Helical minibinder recognition of Csm2

Csm2 from Bacteroidota is a small subunit of a type III CRISPR interference complex. Its binding site here is a helical surface mixing charged, polar and hydrophobic side chains.

Target sequence: MEDLDKIHPEQLIKAAEDKGKALSKNLKTNQVRNFFSAVLSIKNKVELMGNDFKFNEIETELILLKPKLAYAAGRQTSVRPFKEFVDEALEALIKAKDKKKALENFFSLVESFVAYHKYHGGN

The starting design is a 68-residue minibinder: STLEERIESSRPSIDFTADHLGDLNKMYDKAVKNGDSDETIDDISANIENTARAKRYATMAYKKLRAL

This is the structural model for those sequences.
């Protein structure tokens, strides 16, 4: 994954669409929606912080997305490519200099993935 | 982002989590009726709890923004 805080919007949307399409057949919609709910919890917690945003207050919740997907992939092997996609994005987020921008792009990436996964016929 | 954009972001989160929670509740009932394993039922339950919490955060964010 490119630097998540510096990725161009067109590149971000293309990555989300390509992965959403690639995973639309085998990755079930329910698994995507379970994960997206966890992401929305973090996103709305960030909104509640407003100007008091501190990355370290949601960093643990972000990192805990990794074992959540690992458990899901253990139960359904079709989740594994999605786990790998998200792990790469989370590693890029943790390494980014501009944590706020990288986090915003992470939310956009996941939101776009969910939309394109559904668009391309996700079950 | 503008206040209007922030409000619009919270509303779709409420709608998404409410819809998904409804689907998870149906999945739970079906799993129990079908005699699915405890592991399967517990997994659905955990996702119900996570989704309910996500909906609560979305609702709290929406209420905070509307109070501004």

Its first helix runs past target Arg33, Leu40 and Glu47, and its second past target Arg75, Ser37 and Leu48. All structures and binding effects here are model predictions, and experiments might show otherwise. Each variant carries substitutions in the binder and is compared with the baseline, the best design so far.

1. Leu24Met/Asn47His is predicted to bind much more weakly. In the baseline, Leu24 grazes target Asn30 and Asn34, while Asn47 rests against Asn34 and hydrogen-bonds to target Lys68. The variant has no reliable modelled placement. A histidine ring may fit poorly where the small amide sat, but the two effects cannot be separated.

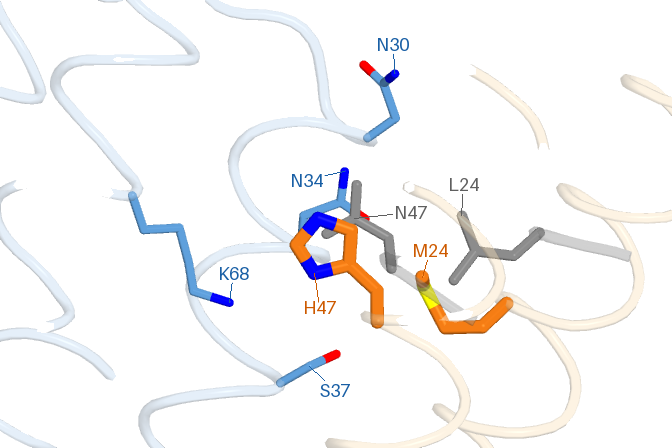
Asn47His and Leu24Met near target Asn30, Asn34 and Lys68, with old side chains gray, new ones orange and target residues blue. Dashes in these pictures mark polar contacts in a single prediction; the description keeps to bonds found in a majority of the models.

2. Ala58Pro is expected to hurt badly. Ala58 lies in the second helix, only brushing target Asn44, and the variant finds no convincing position on the target. Proline lacks the backbone NH that helical hydrogen bonding needs, so a distorted helix is the likely cause.

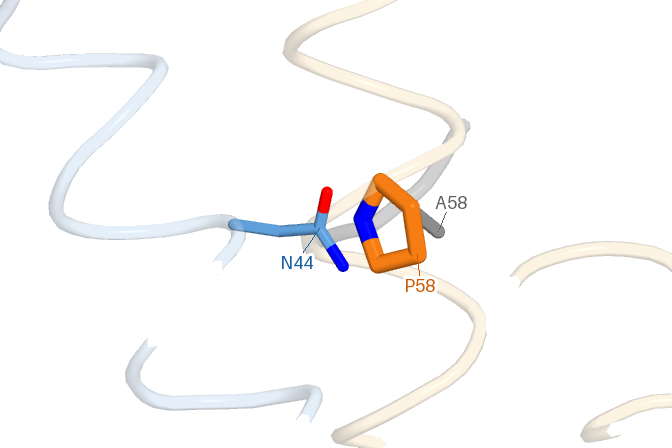
Ala58Pro beside target Asn44, overlaid on the baseline pose.

3. Arg6Lys/Met27Ile/Leu65Asp is predicted to diminish binding sharply. Baseline Arg6 forms a salt bridge with target Glu47, Leu65 lies against that same glutamate, and Met27 meets target Asn30. The variant's placement is uncertain. Lysine preserves the positive charge, but aspartate would bring a negative one near Glu47, a plausible source of repulsion.

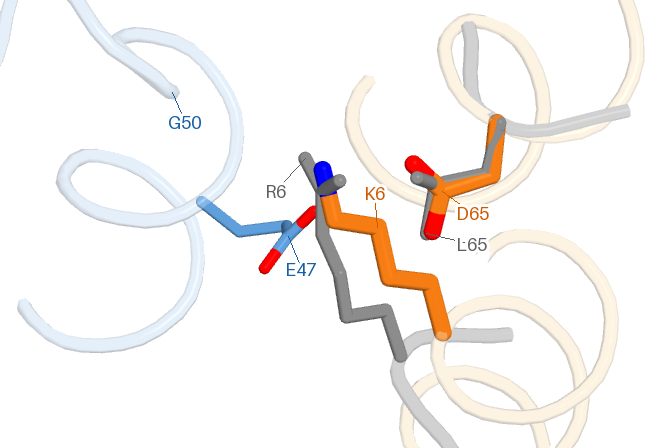
Arg6Lys and Leu65Asp near target Glu47, overlaid on the baseline pose.

4. With Ala61His, the design is predicted to bind far more weakly. Histidine touches target Glu47 and Leu48 just as alanine does, yet binder Arg6 loses its salt bridge to Glu47 and binder Leu65 its packing there. The larger ring appears to keep its own contacts at its neighbours' expense.

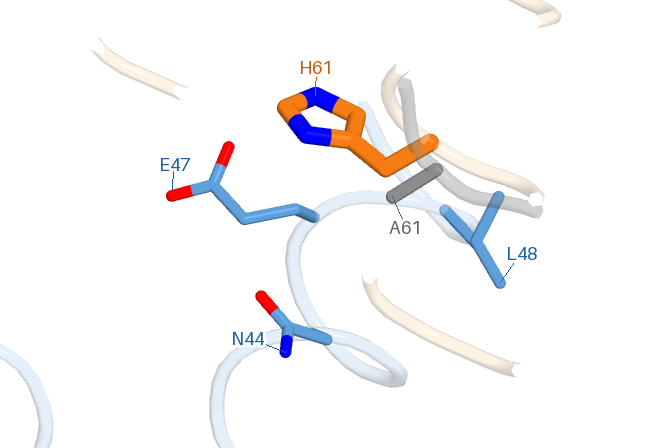
Ala61His with target Asn44, Glu47 and Leu48.

5. Asn47Tyr/Asn50Asp/Thr51Asn is expected to hurt considerably. Asp50 gains a salt bridge to target Lys68, and Asn51 a hydrogen bond to target Ser37, but Tyr47 lacks the asparagine's bond to Lys68. In the first helix, Ser13 loses its hydrogen bond to target Asn44, and His20 its bond to the target Asn34 backbone. The local gains apparently cannot repay this wider disturbance.

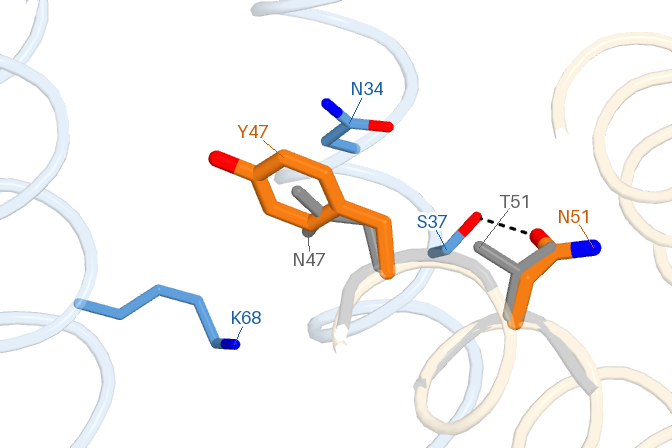
Asn47Tyr and Thr51Asn with target Asn34, Ser37 and Lys68.

6. For Leu24Gln/Ala54His/Leu65His, binding is predicted to be much weaker. Ala54 normally sits against target Ser37 and Ser41, where a ring may have little room. The variant also replaces Leu24 at the interface edge and Leu65 against target Glu47. With no dependable model of the complex, crowding remains a conjecture.

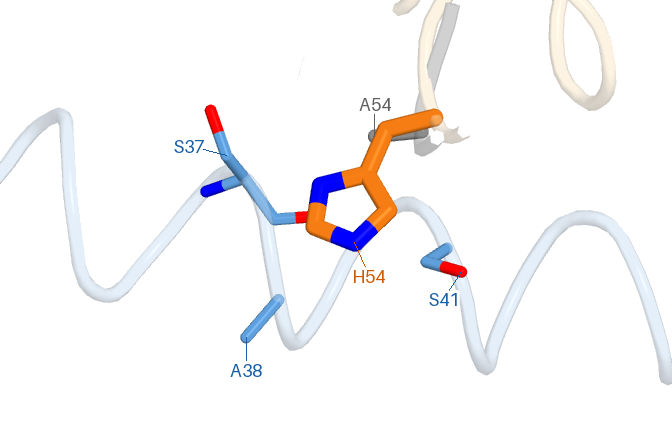
Ala54His with target Ser37, Ala38 and Ser41.

7. Ser10Thr is predicted to boost binding, and becomes the baseline. Threonine keeps the hydroxyl and adds a methyl group, but like serine it only skims target Asn44 and Glu47. Farther along the helix, binder His20 gains a hydrogen bond to target Arg33. A subtle repositioning may be responsible, since the local contacts do not explain the gain.

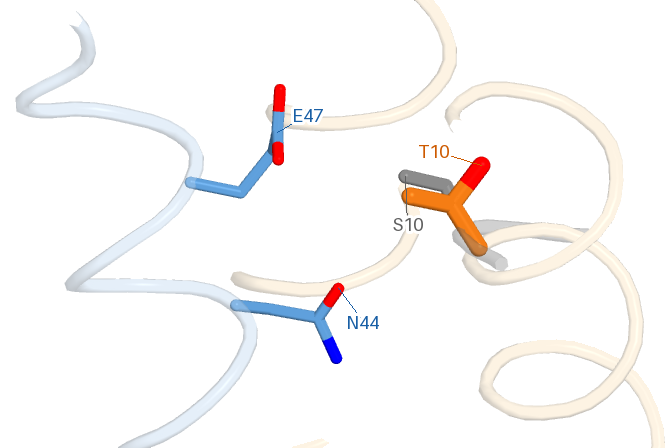
Ser10Thr near target Asn44 and Glu47.

8. Glu39Gln/Leu65Gln is expected to hurt severely. Glu39 makes only glancing contact with target Tyr71 and Arg75, and Leu65 leans on target Glu47. The variant cannot be placed with confidence. Losing a negative charge near the arginine could matter, as could making the leucine position polar.

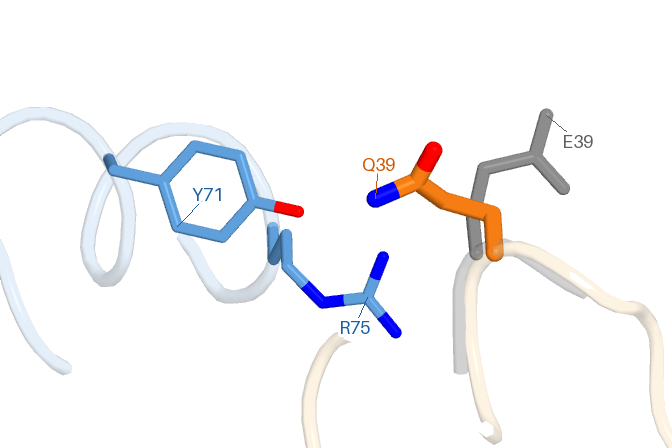
Glu39Gln near target Tyr71 and Arg75, overlaid on the baseline pose.

9. Asn47Gly/Thr51Tyr is predicted to diminish binding greatly. Glycine removes the side chain that bonds to target Lys68 and tends to loosen a helix. Tyrosine replaces a compact threonine that touches and hydrogen-bonds to target Ser37. Either could account for the lack of a well-defined complex.

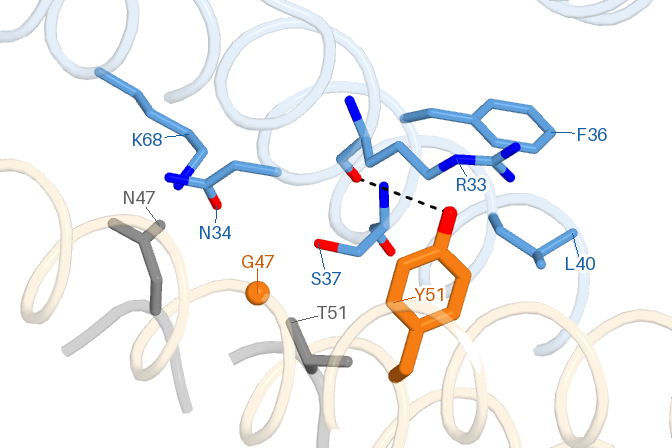
Thr51Tyr and Asn47Gly with target Asn34, Ser37 and Lys68.

10. Asn47Asp/Ala61Lys is predicted to bind much more weakly. Despite its charge, Asp47 hydrogen-bonds to target Asn34 instead of Lys68. Lys61 lies against target Glu47 and Leu48, while binder Arg6 loses its salt bridge and the first helix loses contacts with target Leu40 and Arg33. The broken bridge recalls Ala61His and suggests that binder position 61 has little spare room.

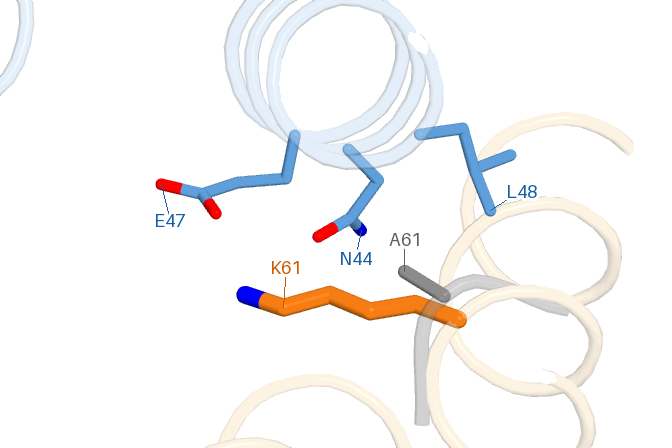
Ala61Lys with target Asn44, Glu47 and Leu48.

11. Thr17Gln/Ala58Gln is expected to hurt substantially. Thr17 has only light contact with target Ser37 and Leu40, as does Ala58 with target Asn44, and the variant settles into no trustworthy pose. Glutamine suits helices, so added length is the likelier problem: a lightly touching residue need not have space to grow.

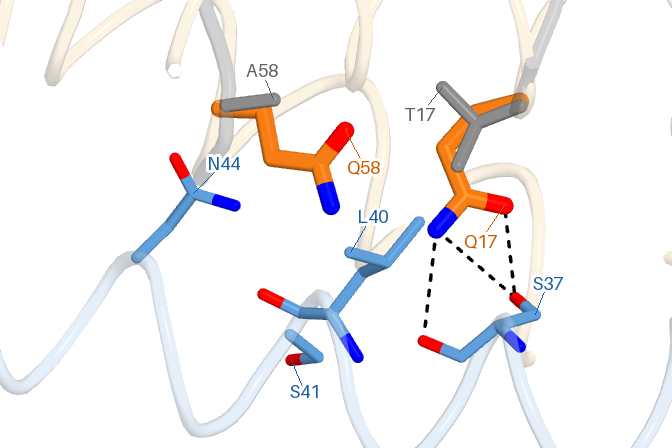
Thr17Gln and Ala58Gln with target Ser37, Leu40 and Asn44.

12. With Arg6Leu/Thr10Ile/Leu65Phe, a large drop in binding is predicted. All three new hydrophobic side chains merely graze target Glu47, and the salt bridge from Arg6 is gone. Binder His20 also loses its packing and backbone bond with target Asn34, although the backbone of binder Ala54 gains a bond to target Asn44. Nonpolar groups seem poor substitutes for the carboxylate's charged partner.

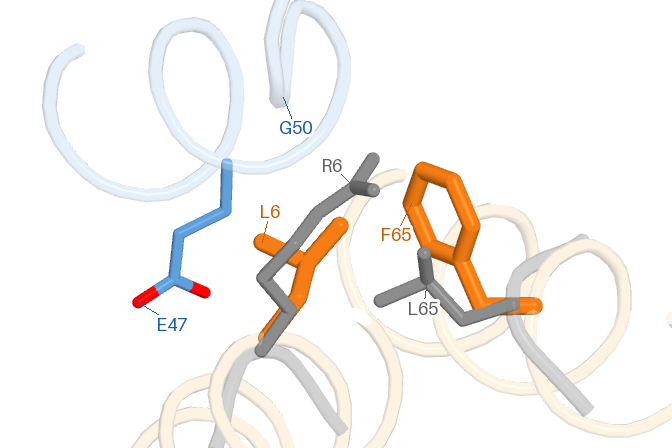
Arg6Leu and Leu65Phe near target Glu47, with the baseline binder overlaid on the variant's pose.

13. Tyr57Leu/Leu68Gln is predicted to bind more tightly, and both substitutions are carried forward. Tyr57 spans target Ser41 and Leu48, whereas leucine keeps only the Ser41 contact. Binder position 68, at the chain's end, has no lasting contact in either form. Leucine's strong helix preference might contribute, but the contacts offer no explanation and neither substitution is tested alone.

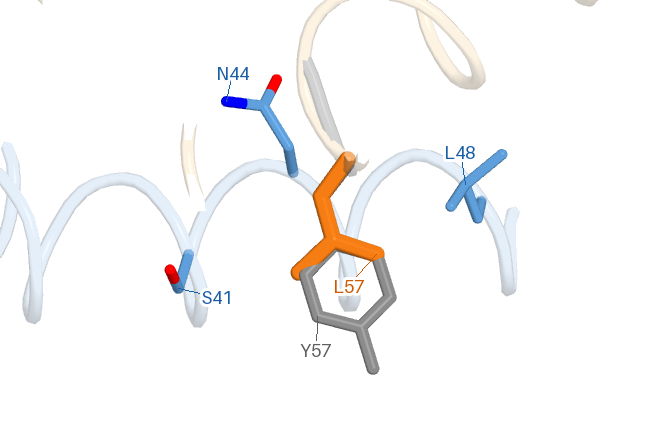
Tyr57Leu with target Ser41, Asn44 and Leu48.

14. Arg6Glu/Asn50Phe is predicted to diminish binding markedly. The charge reversal turns the salt bridge with target Glu47 into a close approach of like charges. Phe50 hardly reaches target Lys68, much like the asparagine before it. Repulsion at Glu47 is the more evident explanation, though the phenylalanine may contribute.

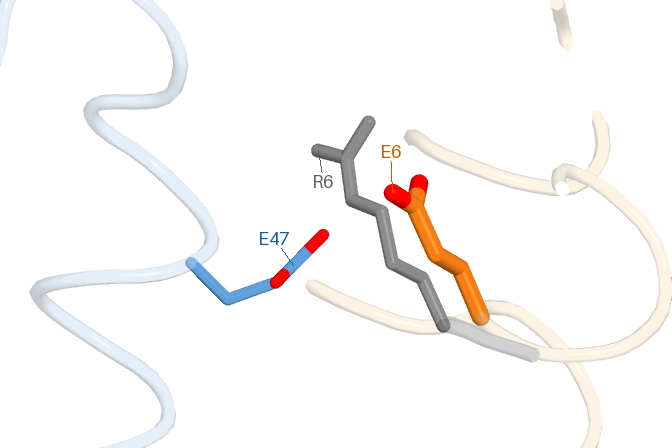
Arg6Glu beside target Glu47.

15. Ser1Lys/Asp29Tyr/Asn50Glu is predicted to leave binding about the same, so the baseline stands. Glu50 reaches farther than asparagine, resting on target Ala38 and forming a salt bridge with target Lys68. Binder positions 1 and 29 make no steady contact before or after. The new ion pair may be worth little, or its benefit may be offset elsewhere.

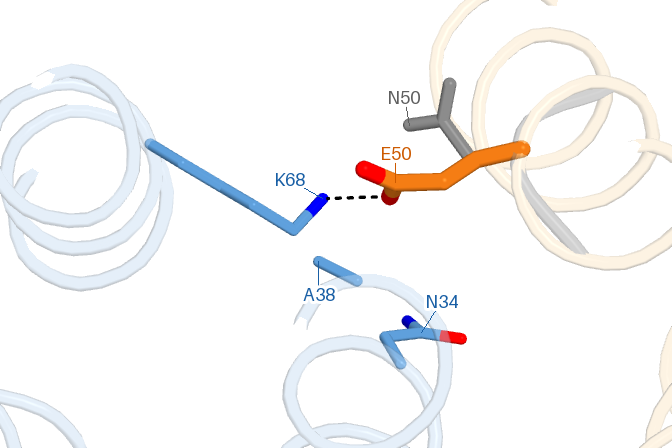
Asn50Glu with target Asn34, Ala38 and Lys68.

16. Ser13Asn/Thr40Asp/Leu57Gln is expected to hurt. Each new residue looks well matched: Asn13 stays against target Leu40, Asp40 upgrades a hydrogen bond with target Arg75 to a salt bridge, and Gln57 adds a hydrogen bond to target Ser41. However, binder Ala54 and Ala61 lose their packing on target Ser37 and Asn44, respectively. The polar gains may cost the second helix its close fit.

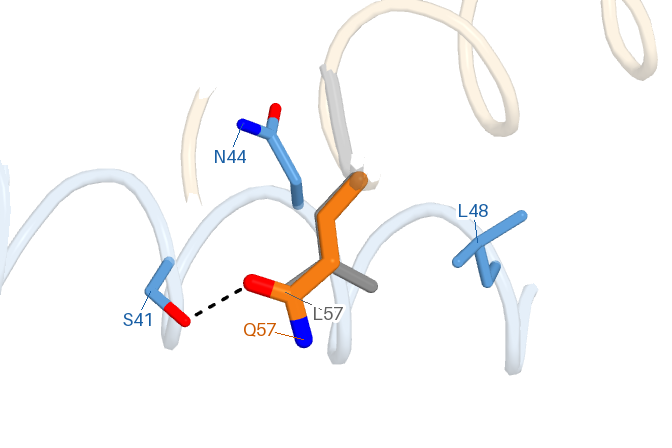
Leu57Gln with target Ser41, Asn44 and Leu48.

17. Ser1Lys/Pro12Arg/Asn50Glu is predicted to boost binding, and is adopted. Glu50 again pairs with target Lys68, although Lys1 now approaches the like-charged target Lys43 and binder Ala61 loses contact with target Asn44. Neither Pro12 nor Arg12 steadily touches the target. Variant 15 shares the other two substitutions, so the difference lies in adding Pro12Arg or omitting Asp29Tyr. Removing a proline may steady the first helix.

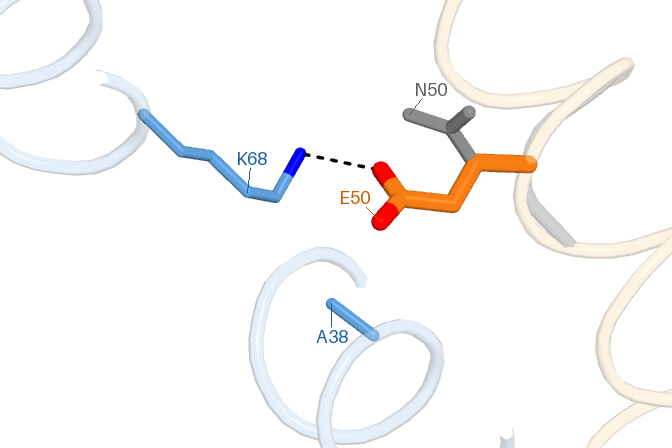
Asn50Glu with target Ala38 and Lys68.

The best design overall is variant 17, which carries Ser1Lys/Ser10Thr/Pro12Arg/Asn50Glu/Tyr57Leu/Leu68Gln. It is predicted to bind far more tightly than the starting design, with a confidently modelled interface.

Final sequence: KTLEERIESTRRSIDFTADHLGDLNKMYDKAVKNGDSDETIDDISANIEETARAKRLATMAYKKLRAQ

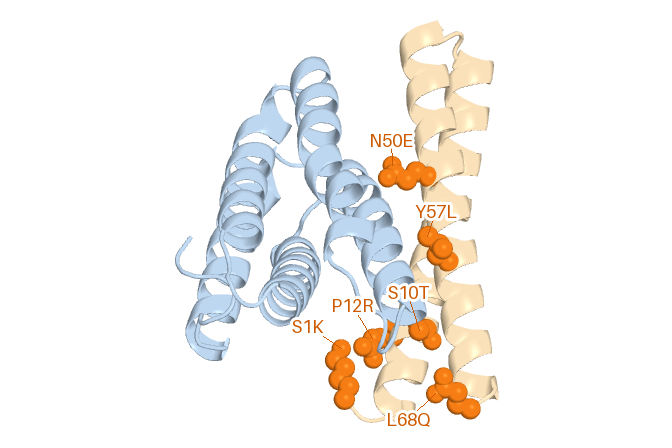
The final complex, with the target pale blue, the binder pale orange and side chains that differ from the start as orange spheres.

The predictions favor a binder that complements the charges around this site. Target Glu47 pairs with binder Arg6, with Leu65 packed alongside. Target Arg33 pairs with binder Asp19 and Asp23, and target Arg75 with binder Glu39 and Asp43. Target Lys68 takes a hydrogen bond from binder Asn47 and a salt bridge from Glu50, whose separate benefit is unproven. Binder Phe16 covers target Phe36 and Leu40, and binder His20 bonds to target Arg33 and Asn34, though neither binder position is varied here.

Along the second helix, the predictions favor compact side chains: threonine at binder position 51 and alanine at 54, 58 and 61, facing the target stretch from Ser37 to Leu48. They favor threonine over serine at binder position 10 and accommodate leucine at 57. They disfavor proline at 58, bulk at 61, and acidic groups near target Glu47. Every variant replacing binder Arg6, Asn47 or Leu65 is predicted to bind much more weakly, though always with other substitutions present. New polar contacts are no assurance of tighter predicted binding, especially when existing packing is lost.